The target is MSS4, a guanine nucleotide exchange factor. Its binding site spans several strands and neighbouring loops, with a hydrophobic patch among charged residues.

Target sequence: MEQDLVSADGKNSRAVLCQRCGCRVLSVGVATLAKRELLLPSMRKKSSLSESSSPDCELLAEHWLVHDMFTFENVGFTKDVGSIKYLVCADCEVGPIGWHSLEEKSNFYVALERVRHE

Starting nanobody (VHH): EVQLVESGGGLVQPGGSLTLSCAASGSLSGLGVVAWYRQAPGKKRELVAGIIDGGDINYMDSVKGRFTISRDNAKNSVYLQMNSLRAEDTAVYYCAAASRQRLSADYWGQGTLVTVSS

Structure prediction before any mutation:
């Protein structure tokens, strides 16, 4: 549950992992919980995301937020789709697991529903 | 394998300018993310500026309008132009980069010292 995933200081209390391959995305204590509705395409291979056709999308309301792009461990990004760079697992190249707007250059979001917590 | 070597640090008066350079031993064109970090005595290393892919450039708030990051793939170099320097800009400056389109620093330089002092 949300309370089990967030420590008293507002940071992730568990490591964040790729659901498919288990590679670490974020270490404990590096991200804050952001409650924000962001529209992400359905999970698919990175190459399909860059085609920018009208894919099925999902509105996701809870995200791990970081401000330093090198906080991630095994995360990659797509080519720009409009003003958005989607984040993907760098190893299996499946996503999007995250969202980054070119208009909010310091904000990187990873959706809680698209990752695993241990 | 890529090695990064910083240069251009030194002593400068407040209000002065410096250009830092970061030379890559391998091809810079294979590095999708490049960044400058700094670490002042007794403080954590912090992101100063970064370039994600071809045009997603971010800066820490305190340096916006004063610092400019750039990359020149033909010269395998990353630059940080620092203008209007202040005492609080005193730090060791590090170049960092990620291979491919990753958001994890794979390579770090050894650092170059910048001292802003009367």

All structures and binding outcomes here are computed predictions, not measurements. Numbering runs sequentially along each chain rather than by an antibody scheme. Each design alters the parent sequence, the best nanobody so far, and only improvements are carried forward.

## Design 1: V33L

Val33, in the nanobody's CDR1, rests against target Met69, Phe70 and Phe77. Where does the V33L variant land relative to the parent sequence?

Prediction: Far below it. No reliable binding pose emerges. Leucine is also hydrophobic, but its extra carbon probably crowds this patch.

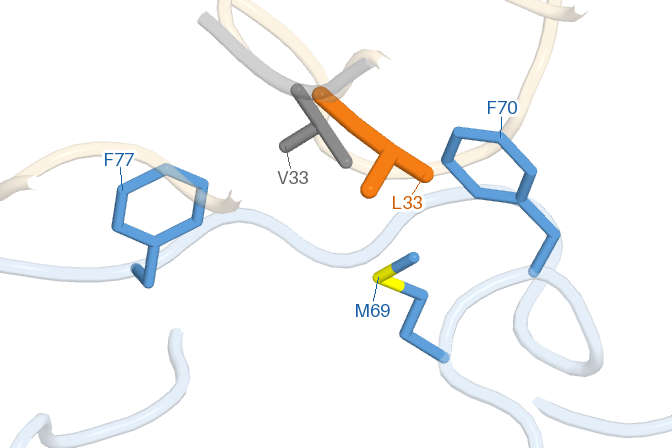
V33L overlaid on the parent pose, with the old side chain gray, the new one orange, and target Met69, Phe70 and Phe77 blue. The close-ups each come from a single predicted structure, whose polar contacts are dashed; some don't hold up in repeat predictions, and the text doesn't count them.

## Design 2: V34N and A98Y

Val34 grazes target Met69, while Ala98 in CDR3 lies against target Phe70. Is binding worse or better with V34N and A98Y?

Prediction: Much worse, with no dependable pose. Tyrosine may be too bulky, or polar asparagine may unsettle the fold; their effects cannot be separated.

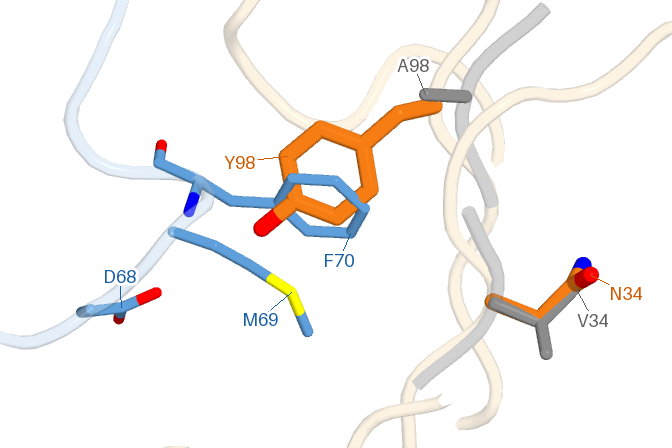
V34N and A98Y overlaid on the parent pose, with target Asp68, Met69 and Phe70.

## Design 3: R100K and Q101G

In CDR3, Arg100 has no lasting target contact. Gln101 hydrogen-bonds to target Lys46 and meets target Phe77 through both packing and a backbone hydrogen bond. Is this binder improved by R100K and Q101G?

Prediction: It appears not; modelled binding worsens. Lys100 makes no stable contact, and Gly101 keeps only the backbone bond. Losing glutamine's contacts may matter, but neither substitution is tested alone.

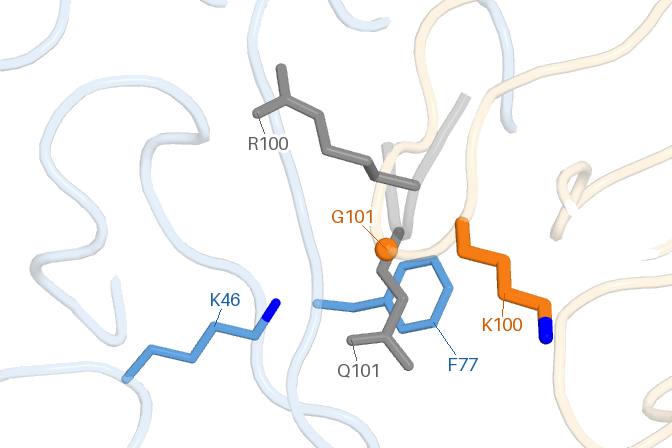
R100K and Q101G, with target Lys46 and Phe77.

## Design 4: L103Y and A105G

In CDR3, Leu103 nestles among target Met69, Phe72, Phe77 and Phe108, its backbone hydrogen-bonded to that of target Val75. Ala105 contacts target Phe70. Does the variant with L103Y and A105G bind more tightly than the parent sequence?

Prediction: No, it is expected to bind far less tightly. The pose becomes uncertain. Tyrosine may fit leucine's pocket poorly, and glycine removes a packing methyl group.

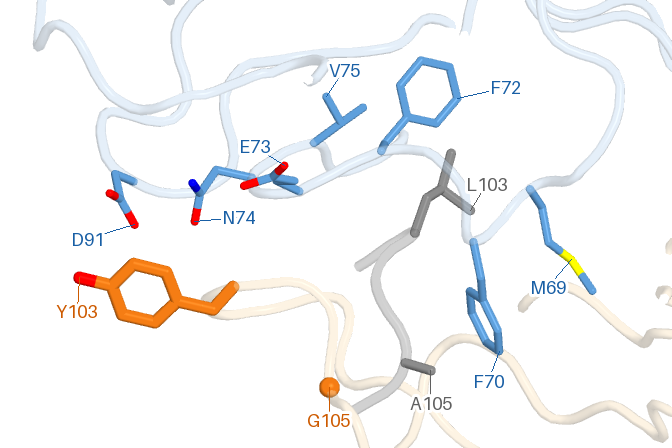
L103Y and A105G overlaid on the parent pose, with target Met69, Phe70, Phe72, Glu73, Asn74, Val75 and Asp91.

## Design 5: A35W

Ala35 in CDR1 lightly brushes target Met69 and Phe70. How would A35W change the interaction?

Prediction: It would greatly weaken it, leaving no convincing pose. The space beside alanine is probably too small for tryptophan's double ring.

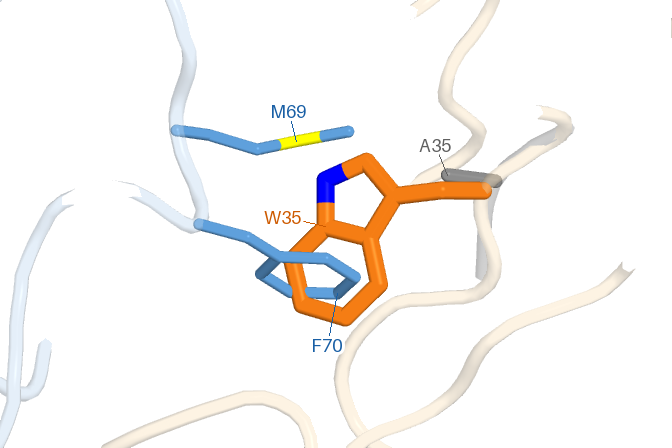
A35W overlaid on the parent pose, with target Met69 and Phe70.

## Design 6: A97I

Ala97 in CDR3 only just reaches target Phe70. Does A97I tend to improve or spoil binding?

Prediction: It tends to spoil it severely. The nanobody cannot be placed reliably, perhaps because a branched side chain distorts the base of CDR3.

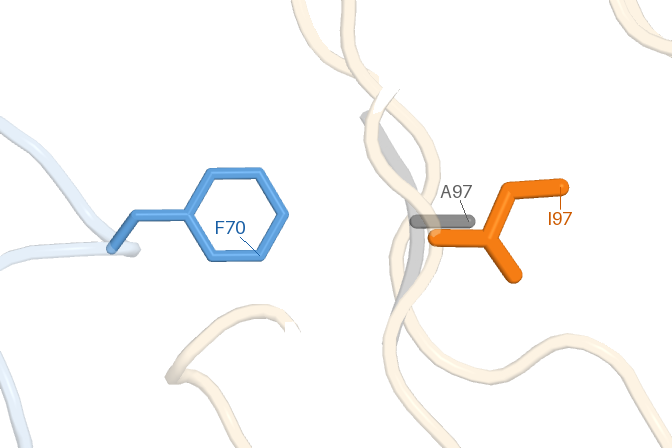
A97I, with target Phe70.

## Design 7: L103I

Leu103 occupies the pocket lined by target Met69, Phe72, Phe77 and Phe108. Where does the L103I variant land relative to the parent sequence?

Prediction: Far below it, without a trustworthy pose. Isoleucine matches leucine in size but branches nearer the backbone, suggesting that this pocket selects for shape.

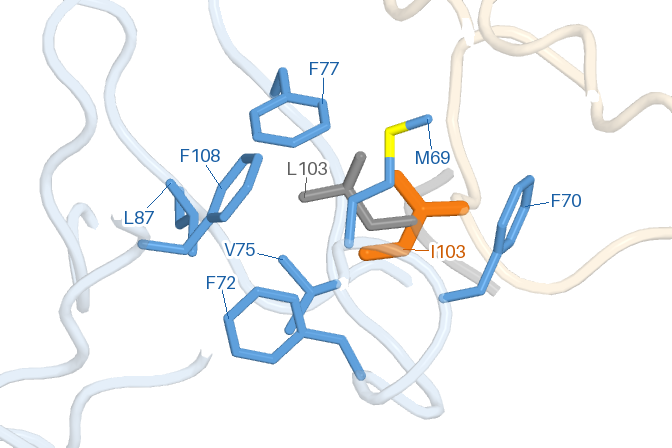
L103I, with target Met69, Phe70, Phe72, Val75, Phe77, Leu87 and Phe108.

## Design 8: R102G

Arg102 in CDR3 skims target Phe70, Asn74, Val75, Gly76, Phe77 and Ala90. Is binding worse or better with R102G?

Prediction: Much worse, and no clear pose forms. Such light contacts hardly explain the loss; glycine may loosen the loop that positions the nanobody's Leu103.

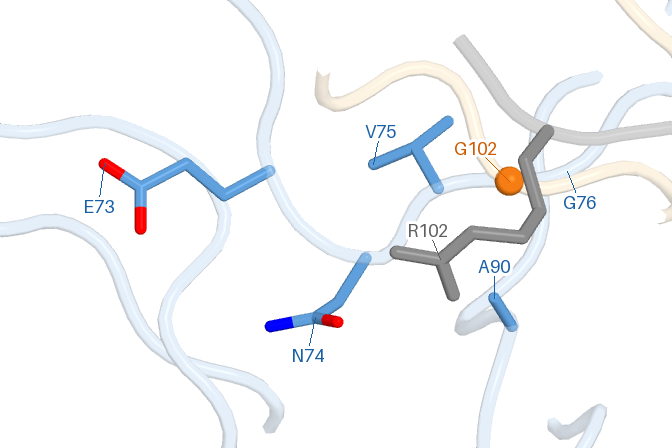
R102G, with target Glu73, Asn74, Val75, Gly76 and Ala90.

## Design 9: V33M and A97V

Val33 presses on target Met69, Phe70 and Phe77, while Ala97 grazes that same Phe70. Is this binder improved by V33M and A97V?

Prediction: It appears not; computed binding worsens sharply, and the pose is unresolved. Both side chains grow where added bulk has already fared badly, so either could cause crowding.

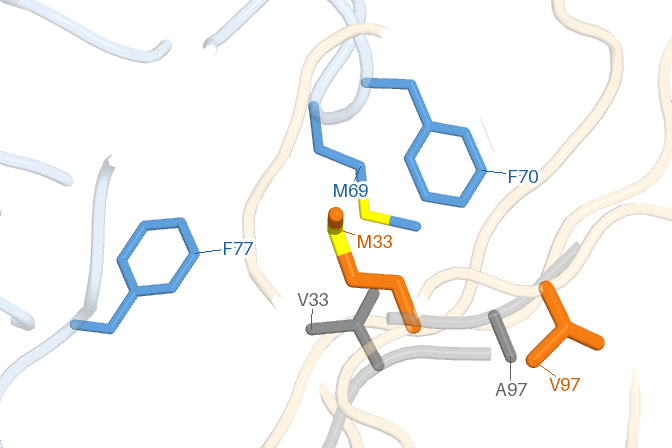
V33M and A97V, with target Met69, Phe70 and Phe77.

## Design 10: V33I

V33I keeps valine's branching and adds one carbon against target Met69, Phe70 and Phe77. Does this variant bind more tightly than the parent sequence?

Prediction: No, its modelled binding is far weaker. As with leucine, no reliable pose appears, which suggests a strict size limit.

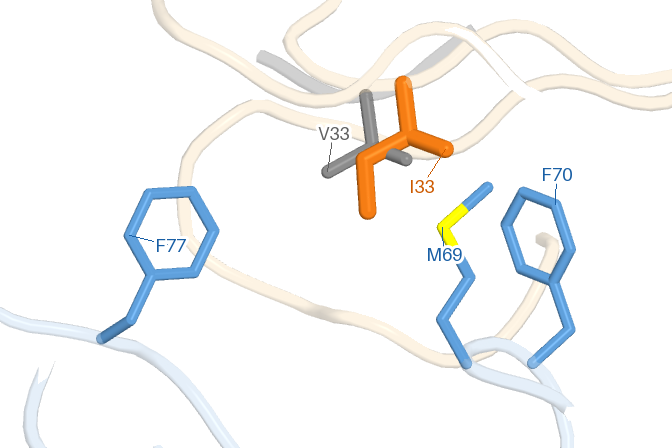
V33I, with target Met69, Phe70 and Phe77.

## Design 11: G55R

Gly55 in CDR2 makes glancing contact with target Lys105. How would G55R change the interaction?

Prediction: It would strengthen it, and G55R joins the parent sequence. Arg55 still only grazes target Lys105, and nanobody Asn58 loses its hydrogen bond to that residue's backbone. These contacts do not explain the gain.

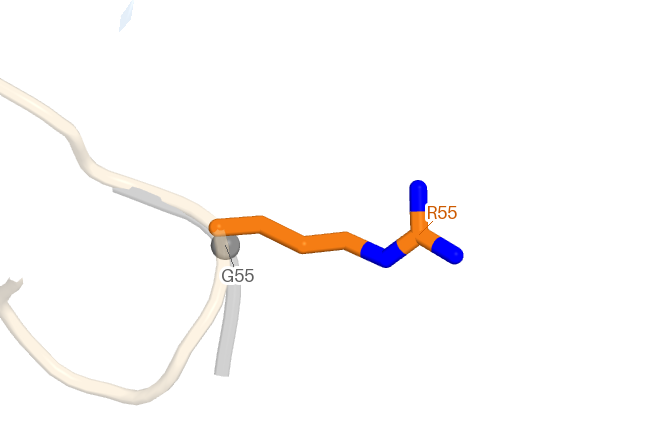
G55R, with no target residue near enough to draw.

## Design 12: V33D and A98S

Val33 and Ala98 both lie against target Phe70, and Val33 also meets target Met69 and Phe77. Do V33D and A98S tend to improve or spoil binding?

Prediction: They tend to spoil it. Asp33 and Ser98 keep the same partners, so the likely cost is burying a charge or a hydroxyl against hydrophobic side chains.

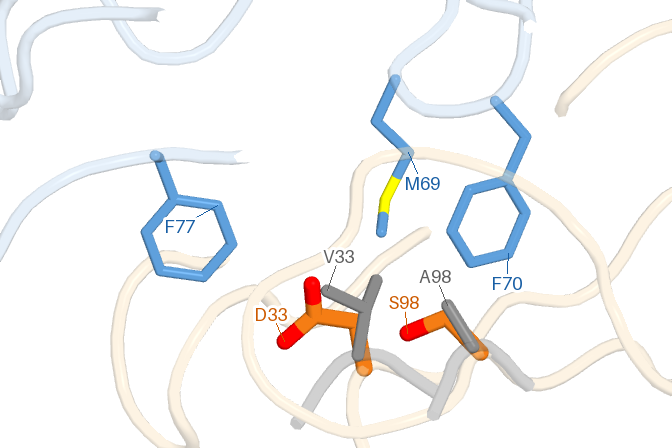
V33D and A98S, with target Met69, Phe70 and Phe77.

## Design 13: I57T and Y59F

In CDR2, Ile57 brushes target Lys105, and Tyr59 has no consistent partner. Where does the variant with I57T and Y59F land relative to the parent sequence?

Prediction: On par, so the parent stays. Thr57 and Phe59 skim target Lys105 and Ser106 respectively, while nanobody Leu103 loses its packing against target Phe108. Both substituted positions seem peripheral.

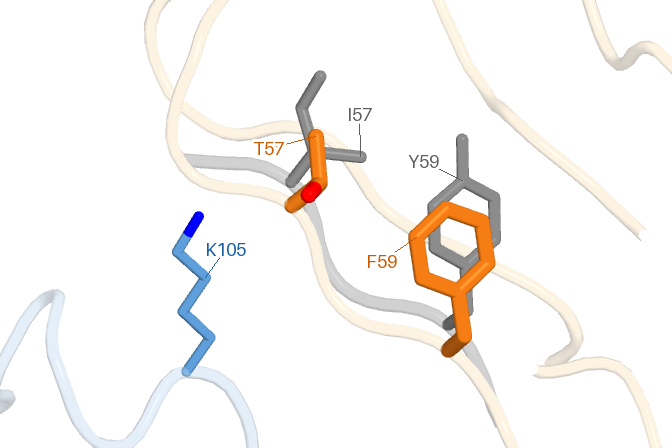
I57T and Y59F, with target Lys105.

## Design 14: I51V and R102F

Ile51 in CDR2 just reaches target Met69. Arg102 lightly contacts target Phe70, Asn74 through Phe77, Ala90 and Asp91. Is binding worse or better with I51V and R102F?

Prediction: Much worse. Val51 still grazes target Met69, Phe102 settles against target Ala90, and nanobody Arg55 and Asp56 gain salt bridges to target Asp80 and Lys105 respectively. The contacts leave the drop unexplained. Together with R102G, it suggests that arginine matters here, although I51V may contribute.

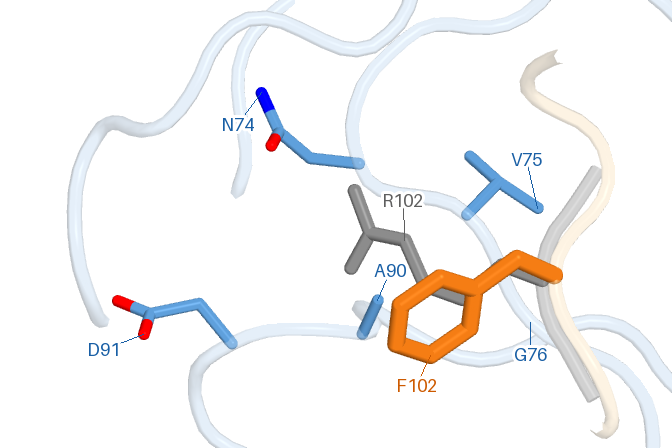
R102F, with target Asn74, Val75, Gly76, Ala90 and Asp91.

## Design 15: G54P and Q101G

Gly54 in CDR2 has no stable target contact, whereas Gln101 engages target Lys46 and Phe77. Is this binder improved by G54P and Q101G?

Prediction: It appears so, and both are carried forward. Pro54 has no regular partner, and Gly101 keeps only the backbone bond to target Phe77. Nanobody Arg55 gains a salt bridge to target Asp80 and packing against target Leu102. Nanobody Leu47 replaces Ile52 against target Met69, and nanobody Asp53 leaves target Phe77.

Since Q101G also occurs in a losing design, proline may supply the benefit by shaping CDR2, though it is never tested alone.

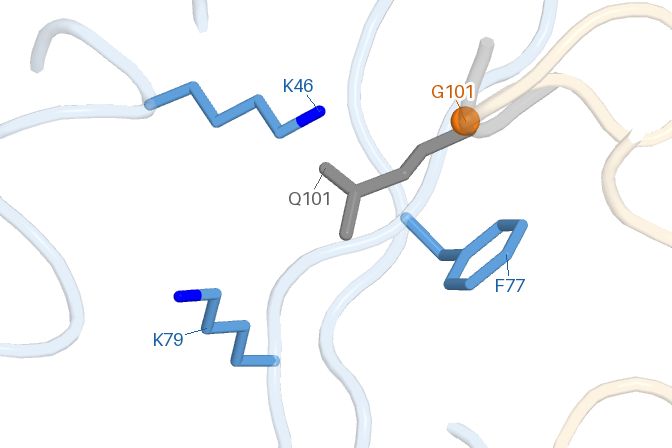
Q101G, with target Lys46, Phe77 and Lys79.

## Design 16: S104V

Ser104 in CDR3 hydrogen-bonds to the backbone of target Phe72 and Asn74. Does the S104V variant bind more tightly than the parent sequence?

Prediction: No, it is expected to bind about as tightly, so serine stays. Val104 leans on target Glu73 and Asn74, and nanobody Ile52 regains target Met69. New packing plausibly offsets the lost hydrogen bonds.

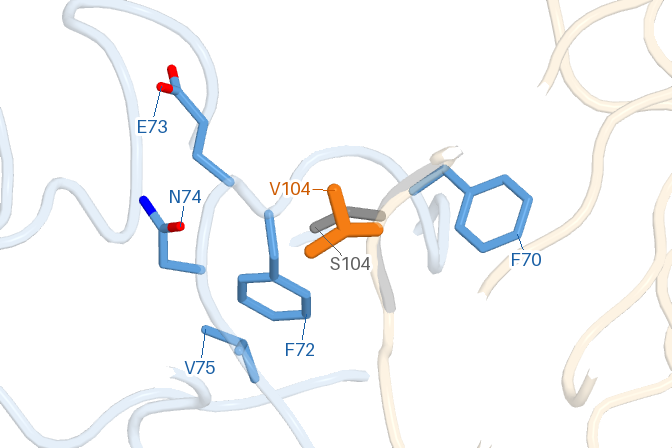
S104V, with target Phe70, Phe72, Glu73, Asn74 and Val75.

## Design 17: V33P

Val33 still sits against target Met69, Phe70 and Phe77. How would V33P change the interaction?

Prediction: It would strengthen it, and V33P is kept. Pro33 retains those partners. Nanobody Ile52 takes over from Leu47 against target Met69, while nanobody Ser104 loses its bond to target Asn74. Compact and nonpolar, proline probably avoids both crowding and buried charge, and it may stiffen CDR1.

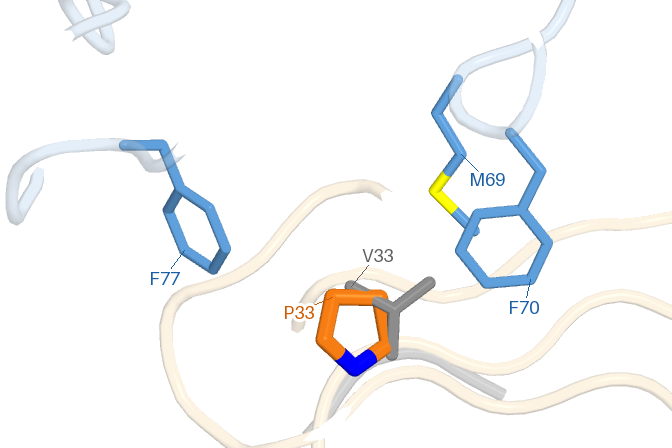
V33P, with target Met69, Phe70 and Phe77.

## What MSS4 wants from a binder

The best design combines V33P, G54P, G55R and Q101G. It is predicted to bind far better than the starting nanobody, with a confidently modelled interface.

Final sequence: EVQLVESGGGLVQPGGSLTLSCAASGSLSGLGPVAWYRQAPGKKRELVAGIIDPRDINYMDSVKGRFTISRDNAKNSVYLQMNSLRAEDTAVYYCAAASRGRLSADYWGQGTLVTVSS

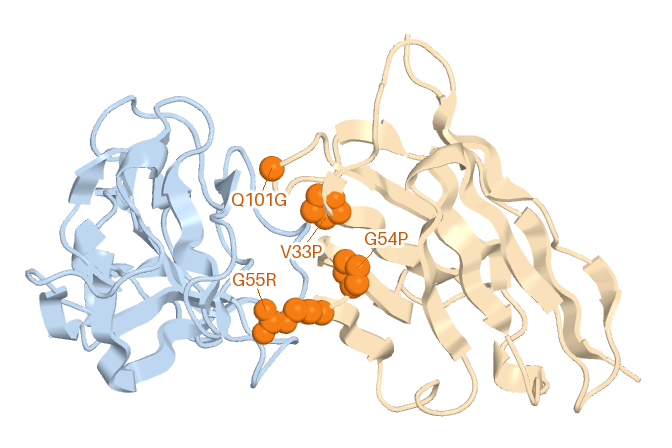
The final complex, with the target pale blue, the nanobody pale orange and side chains that differ from the start as orange spheres.

The predictions favor a close hydrophobic fit around target Met69, Phe70 and Phe77. On the nanobody, that means compact Pro33, leucine at 103, Ile52 alongside, and small alanines at 35, 96 to 98 and 105. Backbone hydrogen bonds join nanobody positions 101 and 103 to target Phe77 and Val75, and the intervening Arg102 appears worth keeping.

Around this core, the favored design uses polar partners: nanobody Tyr37 with target Asp68, nanobody Arg55 with target Asp80, and nanobody Asp53 and Asp56 with target Lys85. Proline at 54 may help organize CDR2, while positions 57, 59 and 104 tolerate the changes tried.

The predictions disfavor added bulk at nanobody positions 33, 35 and 97, a different shape at 103, and glycine at 102. On the weaker evidence of paired substitutions, they also disfavor a large residue at 98 and polar side chains against the hydrophobic patch.